# Tuning a minibinder against Helicobacter flavodoxin

The binder covers a patch of Helicobacter flavodoxin built largely from loops, where acidic side chains lie among aromatic rings, a few aliphatic groups and exposed backbone. The binder itself is a helical protein of 87 residues.

Target sequence: MSIGIFFGSDNGTTTDVCERLASKLGGADLVDVASASPDDIAKYNNIILASSTWGDGELQSDWESFADSLSGTSFAGKNVALLGLGDSDGYSETFCDALYHLKNAAKGANIVGATSTDGYEFDSSKGVENGKFVGLAIDEINQDDKTEERLDAWAKQLKSSGF

Starting binder sequence: SPFKKILFWLEYHYGGPGQKEPMKTMYEIVMKHANDPELAKLDPGSEEYKKLAKELAKEIFEEILEKLGDKMDLPDIKNIDVDKFFQ

The predicted pose of the binder on its target:
């Protein structure tokens, strides 16, 4: 069963991380949300939503538009994992808030792929629920040396969840 | 690479609605300097590489201010400390 990675990227930075993740999953379809529609969601039962966080904890701009287009779309029966990119030093109070917004865009989904906050340093994040990230947080600025191991472990976790 | 970190930083600080053209300009400036032929001659682990890469990073931010400073507000760039990208 194919995996759909729906990503938004301004400079190809999130694209790069998603390509690395797709390789570790053994392949996935990369769908740029700038060119996507709600009909593309219907093609996949296993979905990854990926975005950077900008400004005061907002989604990447194309993702923001795509999320609006999803307002009438149900993710019922779908497994959805969330990938957020952020800067834990420069944006310590909104670290990977994109995770929160991505979760809200996936109405009715079975959210999977929550990860520990162990090994991260930040002040607050809307992407943390019950002491865990609701998905995976990646920090290519302050913790780029940890990204490969985080993506490796997460790919295995997602495969165990049915991906 | 420090230049990849600069690209992430620019996206987080200046991304958003209506920012596709400025982000493209920033990307082009970063890549021009990241592909400096004198940098390509140096071992990425050497002090010579680090010194040149820091000077190139300063030039990146100076050129961003020069090309975009009259079109948008760039408060975090004027006094940026490039050392944060070389940790």
């Amino acid at each position: 069963m194919s995996i759909g990675i729906f990503f938004g990227s301004d400079n190809g930075t999130t694209t790069d991380v998603c390509e690395r993740l797709a390789s570790k999953l053994g392949g996935a379809d990369l769908v740029d949300v700038a060119s996507a529609s709600p009909d593309d969601i219907a093609k996949y039962n296993n979905i990854i939503l990926a975005s950077s966080t900008w400004g005061d904890g907002e989604l990447q701009s194309d993702w923001e538009s795509f999320a609006d287009s999803l307002s009438g779309t149900s993710f019922a029966g779908k497994n959805v994992a969330l990938l957020g990119l952020g800067d834990s030093d420069g944006y310590s109070e909104t670290f990977c808030d994109a995770l929160y917004h991505l979760k809200n865009a996936a109405k009715g989904a079975n959210i999977v792929g929550a990860t520990s906050t162990d090994g991260y340093e930040f002040d607050s994040s809307k992407g943390v629920e019950n002491g865990k990230f609701v998905g995976l947080a990646i920090d290519e600025i302050n913790q780029d040396d940890k990204t490969e191991e985080r993506l490796d472990a997460w790919a295995k976790q997602l495969k165990s969840s049915g991906f | 690479s420090p230049f990849k970190k600069i690209l992430f930083w620019l996206e987080y600080h200046y991304g958003g609605p209506g920012q596709k053209e400025p982000m493209k300009t920033m990307y082009e400036i970063v890549m021009k300097h990241a592909n400096d032929p004198e940098l390509a001659k140096l071992d990425p682990g050497s002090e010579e590489y680090k010194k040149l890469a820091k000077e190139l990073a300063k030039e990146i931010f100076e050129e961003i201010l020069e090309k975009l400073g009259d079109k948008m507000d760039l408060p975090d760039i004027k006094n940026i400390d490039v050392d944060k990208f070389f940790q």

At the start, the binder's first helix supplies most of the interface. Its F8 rests against target T13, L85, E140 and I141, its E11 hydrogen-bonds to target T13 and S52, and its Y12 and H13 lie against target Y91. Binder K4, K5 and K20 form salt bridges with target D16, D144 and D62, respectively, while binder P17 meets target W54.

All structures and outcomes here come from computation, and none from measurement. Each variant is made from, and compared with, the best design so far, called the incumbent. Mutations always refer to the binder.

## 1. H13R

Applied to this binder, H13R is predicted to be beneficial for binding the target. The histidine, in helix 1, leans on target Y91. Arginine keeps that contact and adds a salt bridge to target D87, although binder Y12 loses its hydrogen bond to the backbone of target G86. A long, positively charged side chain plausibly suits a spot where a ring and a carboxylate are both within reach. H13R is carried forward.

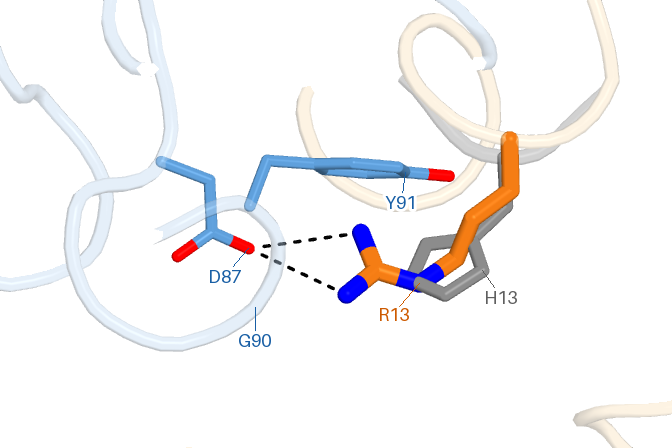
H13R beside target D87, G90 and Y91, with the old side chain in gray, the new one in orange and target residues in blue. Only one of the repeated predictions is pictured each time, with dashes for its possible hydrogen bonds; the discussion ignores those that don't recur across predictions.

## 2. K5R

K5R is worth a look, because it is predicted to impair binding severely. In helix 1, the lysine pairs with target D144, lies against target I141 and hydrogen-bonds to that residue's backbone. The arginine variant cannot be placed reliably on the target, so its contacts are unknown. Since the charge is preserved, the reach or shape of lysine may be what matters. The incumbent keeps K5.

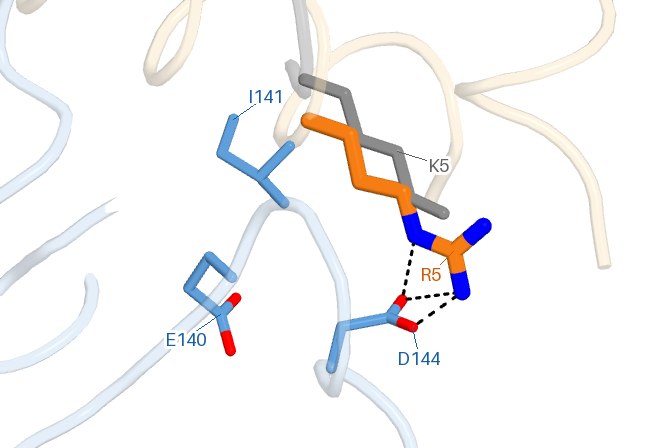
K5R with target E140, I141 and D144.

## 3. R13D

Relative to the incumbent, R13D is expected to bind far worse. The arginine engages target D87 and Y91, whereas the aspartate variant yields no trustworthy bound structure. A likely reason is that a short, negative side chain would repel D87 and offer the ring little surface. R13 stays.

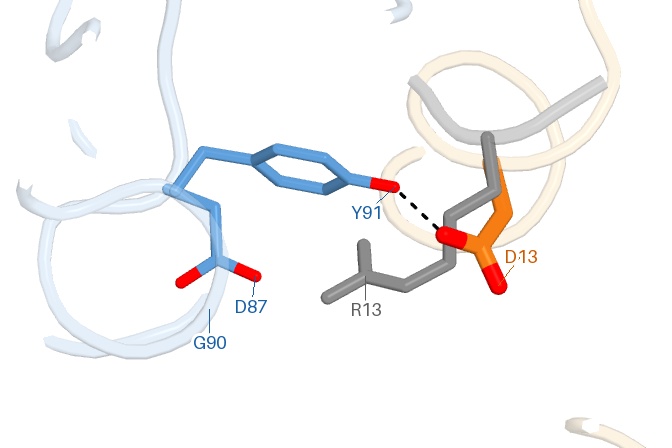
R13D with target D87, G90 and Y91.

## 4. W9R

For the binder in complex with the target, W9R is a change predicted to reduce affinity. The tryptophan, in helix 1, only grazes target D87 and I141. Arginine forms a salt bridge with D87, binder K84 gains one with target D89, and binder Y12 recovers its hydrogen bond to the backbone of target G86.

However, binder R13 loses its own bridge to target D87, and the backbone of binder Y12 lets go of target Y91. The arginines may be competing for the same carboxylate, so the new bridge displaces an existing one. W9 is retained.

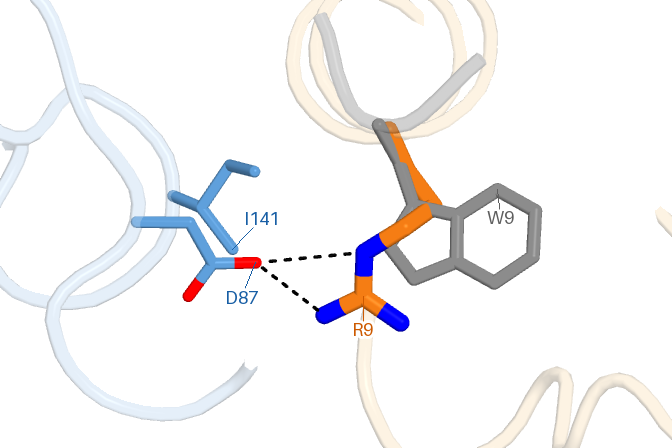
W9R with target D87 and I141.

## 5. W9F/R13H

Scoring W9F/R13H suggests much poorer predicted binding. The pair shrinks the ring that skims target D87 and I141 and removes the arginine that bridges to D87. No dependable complex emerges. Undoing H13R plausibly contributes, but its share cannot be separated from that of W9F. Neither mutation is kept.

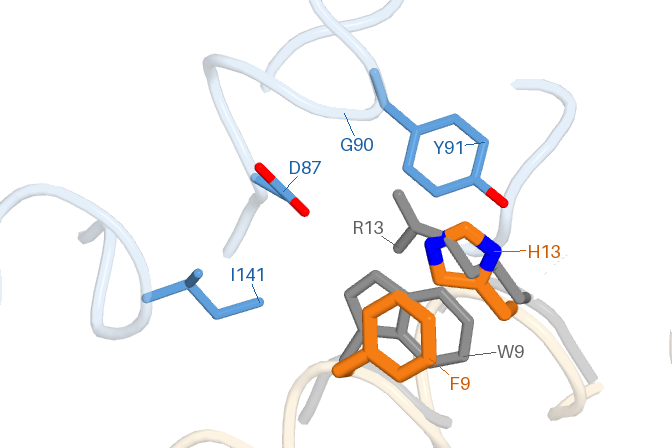
W9F/R13H with target D87, G90, Y91 and I141.

## 6. N79D

Applied to the incumbent, N79D is predicted to benefit binding. Position 79 lies in binder helix 5, and neither asparagine nor aspartate makes a lasting contact with the target there, so the contacts do not explain the gain. The incumbent becomes H13R/N79D.

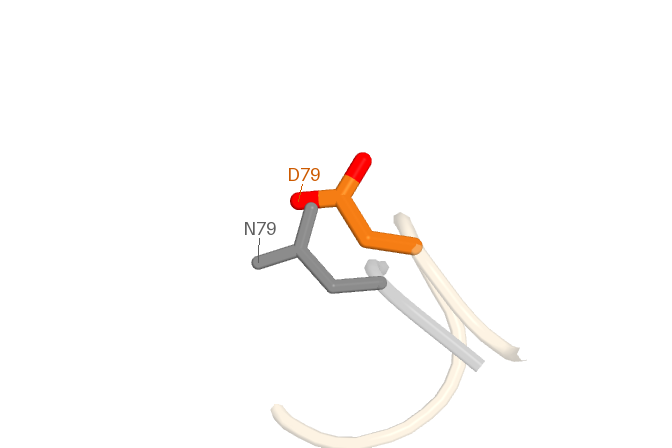
N79D, with no target residue close enough to be drawn.

## 7. Y27R

Y27R deserves a look, because it sharply weakens modelled binding. The tyrosine, in helix 2, sits against target N11. Arginine preserves that contact and adds a hydrogen bond to the N11 backbone. Meanwhile, the backbone of binder L7 gains a hydrogen bond to target N11, and that of binder M23 loses one. This reshuffling does not obviously account for so large a drop, but it shows that a new hydrogen bond is no guarantee of improvement. The incumbent is unchanged.

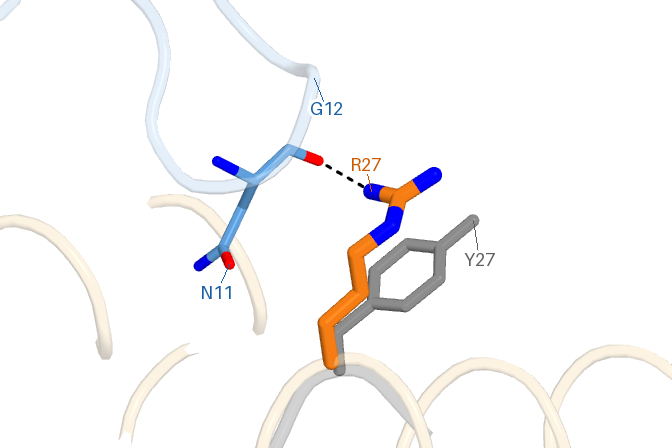
Y27R with target N11 and G12.

## 8. R13Y

Compared with the incumbent, R13Y is expected to bind far worse. In this incumbent's model, R13 touches target Y91 without a steady bridge to target D87. Tyrosine also touches Y91, and binder W9 settles against target I141, but the backbone of binder M23 loses its hydrogen bond to target N11. Contact with the ring alone seems insufficient, and positive charge near this acidic loop may help even without a persistent salt bridge. R13 stays.

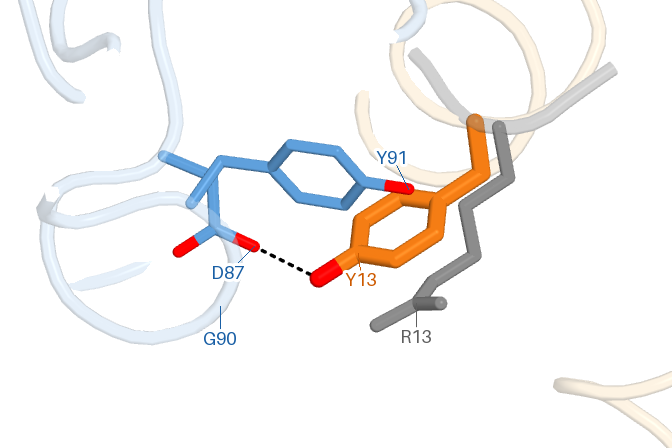
R13Y with target D87, G90 and Y91.

## 9. R13H/Y27F

In the modelled complex, R13H/Y27F is a strongly affinity-reducing change. Histidine still meets target Y91 and phenylalanine still meets target N11, as the residues they replace do, while the hydrogen bond from the binder's M23 backbone to N11 disappears. The result fits a preference for arginine at position 13, though removing the tyrosine hydroxyl could also cost something. The pair is dropped.

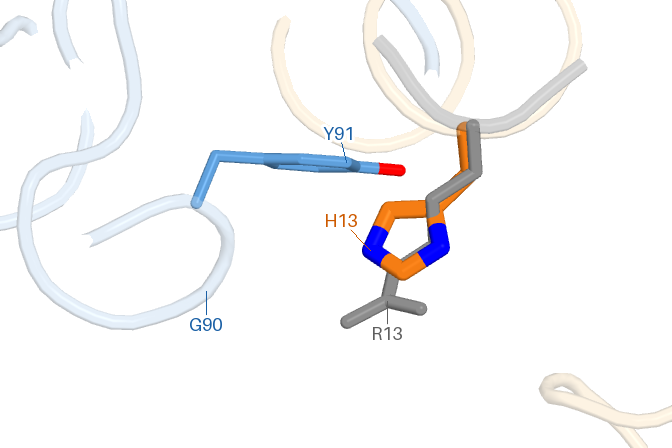
R13H with target G90 and Y91.

## 10. K20H

Scoring K20H points to much poorer computed binding. From helix 2, the incumbent's lysine bridges to both target D10 and D62. With histidine, the binder finds no reliable placement. Histidine is shorter and mostly uncharged at neutral pH, so it probably cannot satisfy these carboxylates as lysine does. K20 is retained.

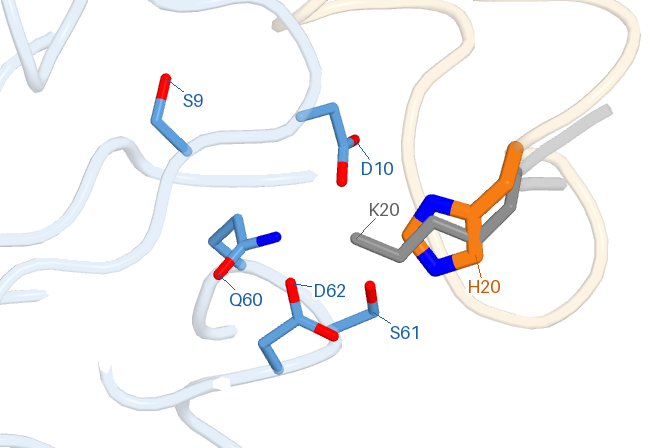
K20H with target D10, Q60, S61 and D62.

## 11. K5R/M23L

Applied to this binder, K5R/M23L is predicted to be highly detrimental to binding. Arginine keeps the salt bridge to target D144 and the contact with target I141, but lacks lysine's hydrogen bond to the I141 backbone. In helix 2, leucine rests on target D10, and the backbone hydrogen bond that methionine makes to target N11 is gone. Binder R13 also leaves target Y91. The result agrees with K5R alone, so the effect of M23L is unclear. Neither is adopted.

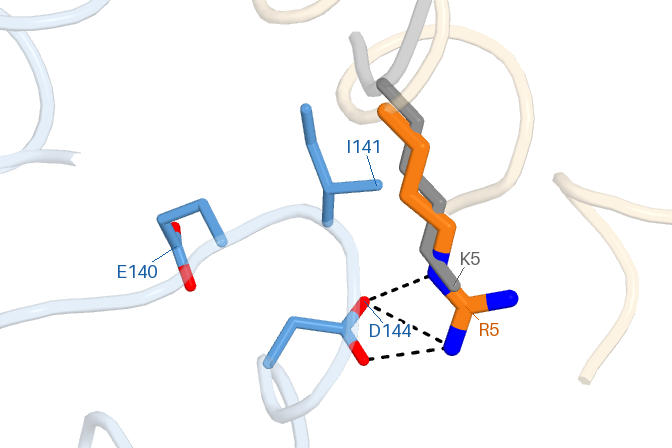
K5R with target E140, I141 and D144.

## 12. K5R/Y12F

K5R/Y12F is worth a look, because it greatly impairs predicted binding. Binder Y12 nestles among target S52, G86, D87 and I141, while its backbone hydrogen-bonds to target G55 and Y91. The variant removes its hydroxyl, again replaces the lysine facing target D144, and gives no credible bound arrangement. K5R does similar damage alone, so this says little about phenylalanine. The incumbent stands.

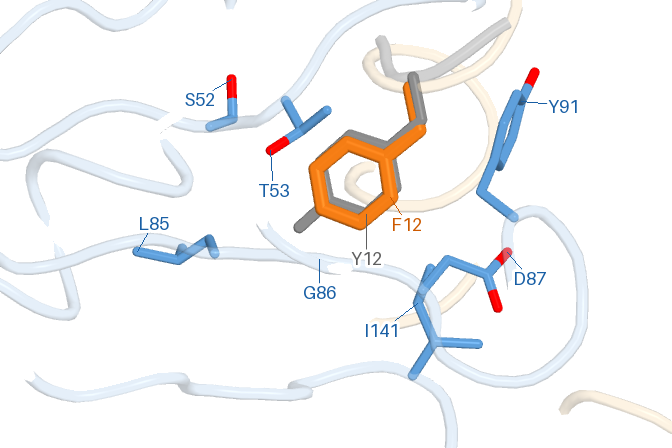
Y12F with target S52, G86, D87, Y91 and I141.

## 13. K4R

Relative to the incumbent, K4R is expected to bind worse. The lysine, in helix 1, pairs with target D16 while sitting near the positive charge of target R20. Arginine does the same and also bridges to target E140, and binder L7 gains contact with target N11. Yet binder K5 loses its hydrogen bond to the backbone of target I141, and the backbone of binder M23 loses its bond to target N11. These losses may outweigh the added charge pair. K4 stays.

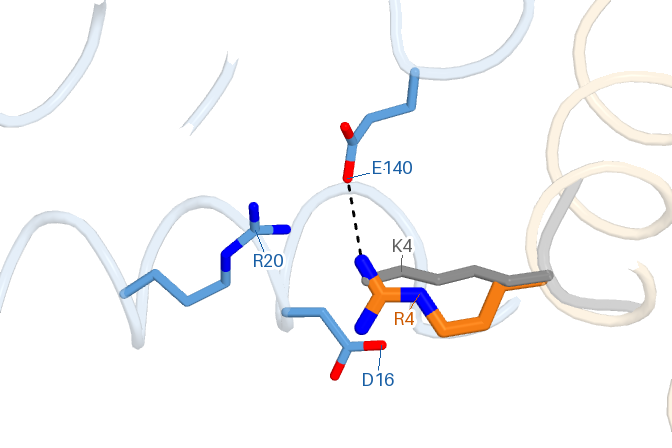
K4R with target D16, R20 and E140.

## 14. E11L

For the binder in complex with the target, E11L is predicted to be a strongly affinity-reducing change. The glutamate, in helix 1, lies against target D10 despite their like charges, and hydrogen-bonds to target T13 and S52. The leucine variant has no convincing docked structure. Leucine would relieve the repulsion, but its side chain cannot accept hydrogen bonds, which suggests that those bonds repay the electrostatic cost. E11 is retained.

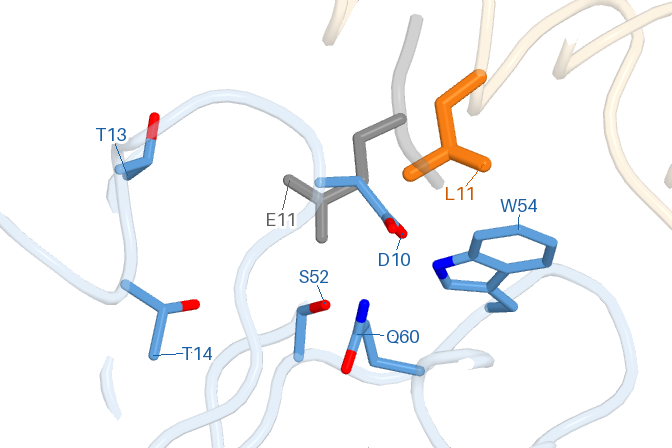
E11L with target D10, T13, S52 and W54.

## 15. Y12T/Y27R

Scoring Y12T/Y27R suggests better predicted binding. Threonine gives up tyrosine's contacts with target S52, G86, D87 and I141, but keeps the backbone hydrogen bonds to target G55 and Y91 and rests against Y91. Binder R27 lies against target N11 and hydrogen-bonds both to it and to the backbone of target D10.

The neighbours adjust too. Binder L7 gains packing and a backbone hydrogen bond with target N11, and binder F8 trades target E140 for S52. Binder K4 no longer sits close to target R20, while binder E11 loses its hydrogen bond to target T13.

Y27R alone fares far worse on this same incumbent, so Y12T makes the difference when R27 is present. Perhaps the smaller residue lets the binder seat itself in a way that suits the arginine. Y12T is untested alone, so whether R27 adds anything is unknown. Both mutations are carried forward.

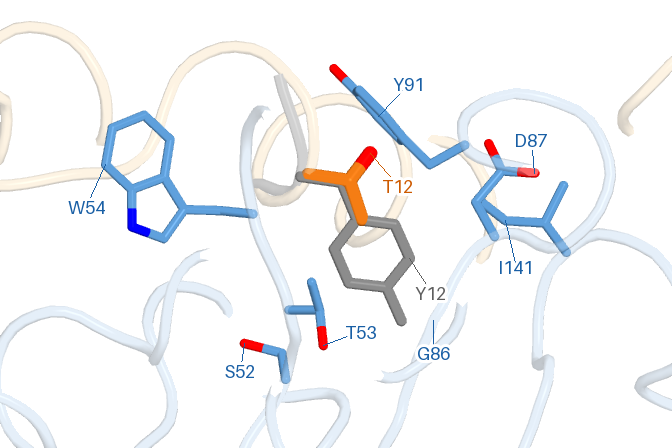
Y12T with target S52, W54, G86, D87, Y91 and I141.

## 16. K78A

Applied to the new incumbent, K78A is predicted to be about neutral for binding. Neither lysine nor alanine at this helix 5 position holds a contact with the target, consistent with the lack of effect. The incumbent keeps K78.

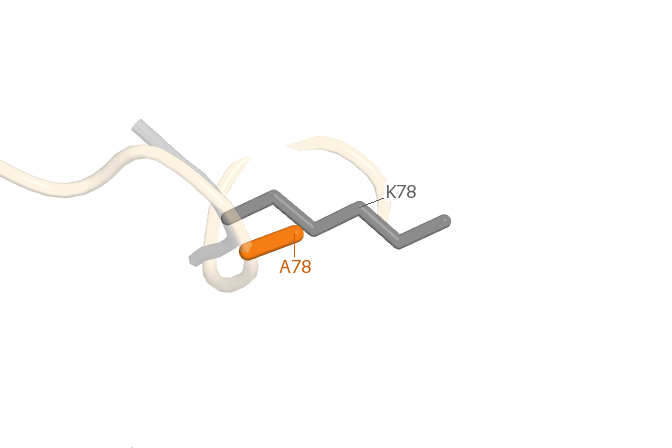
K78A, with no target residue near enough to be drawn.

## 17. T12Y/G15N

T12Y/G15N merits a look, because it is predicted to impair binding severely. Binder T12 engages target G55 and Y91, while binder G15, in the loop after helix 1, just brushes target D10 and W54. The variant's position on the target is too uncertain to interpret. Restoring the large ring recreates the unfavorable Y12 and R27 combination of variant 7, and replacing glycine may strain the loop, but the two effects cannot be separated. Neither mutation is kept.

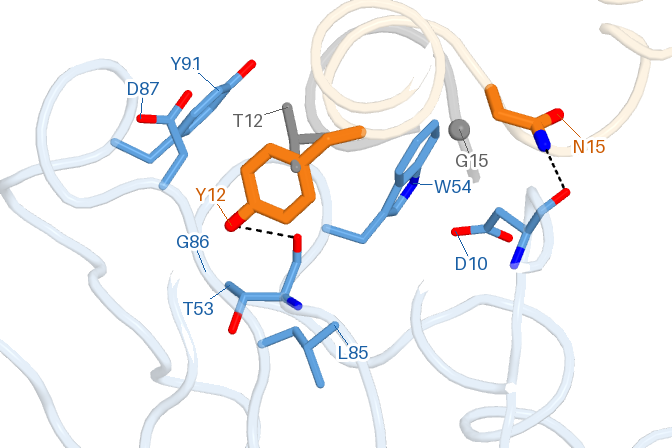
T12Y/G15N with target D10, W54, G86, D87 and Y91.

## What this target wants from a binder

The best design overall is Y12T/H13R/Y27R/N79D. It has a confidently modelled interface and is predicted to bind far better than the starting design.

Final binder sequence: SPFKKILFWLETRYGGPGQKEPMKTMREIVMKHANDPELAKLDPGSEEYKKLAKELAKEIFEEILEKLGDKMDLPDIKDIDVDKFFQ

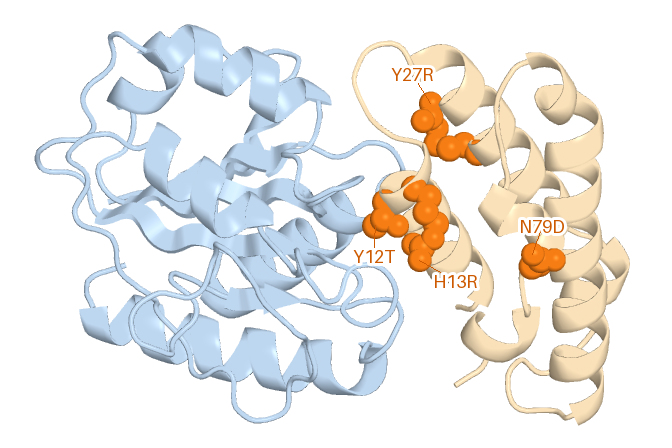
The whole final complex, with the target in pale blue, the binder in pale orange and the side chains that differ from the start as orange spheres.

The predictions favor an interface carried by binder helix 1. F8 provides a hydrophobic centre against target T13, S52, L85, G86 and I141, supported by binder W9 on target I141 and, from the following loop, P17 on target W54. F8 and P17 are never varied, so their roles rest on contacts alone. Binder position 11 favors a hydrogen-bond acceptor, with glutamate engaging target S52 and the backbone of target D10 and N11. At binder position 12, a small threonine that preserves the backbone bonds to target G55 and Y91 is favored in company with R27, which reaches target D10 and N11.

Around this centre, the predictions favor particular positive side chains on the binder: lysine at 5 for target D144, arginine at 13 for target D87 and Y91, and lysine at 20 for target D10 and D62. They also favor aspartate at 79, for reasons the contacts do not reveal.

They argue against removing the charge at binder positions 13 or 20, putting leucine at 11, or combining R27 with tyrosine at 12. They also discourage treating arginine as a universal answer to an acidic surface: at binder positions 4, 5 and 9 it lowers predicted binding, even in variants where it forms a salt bridge.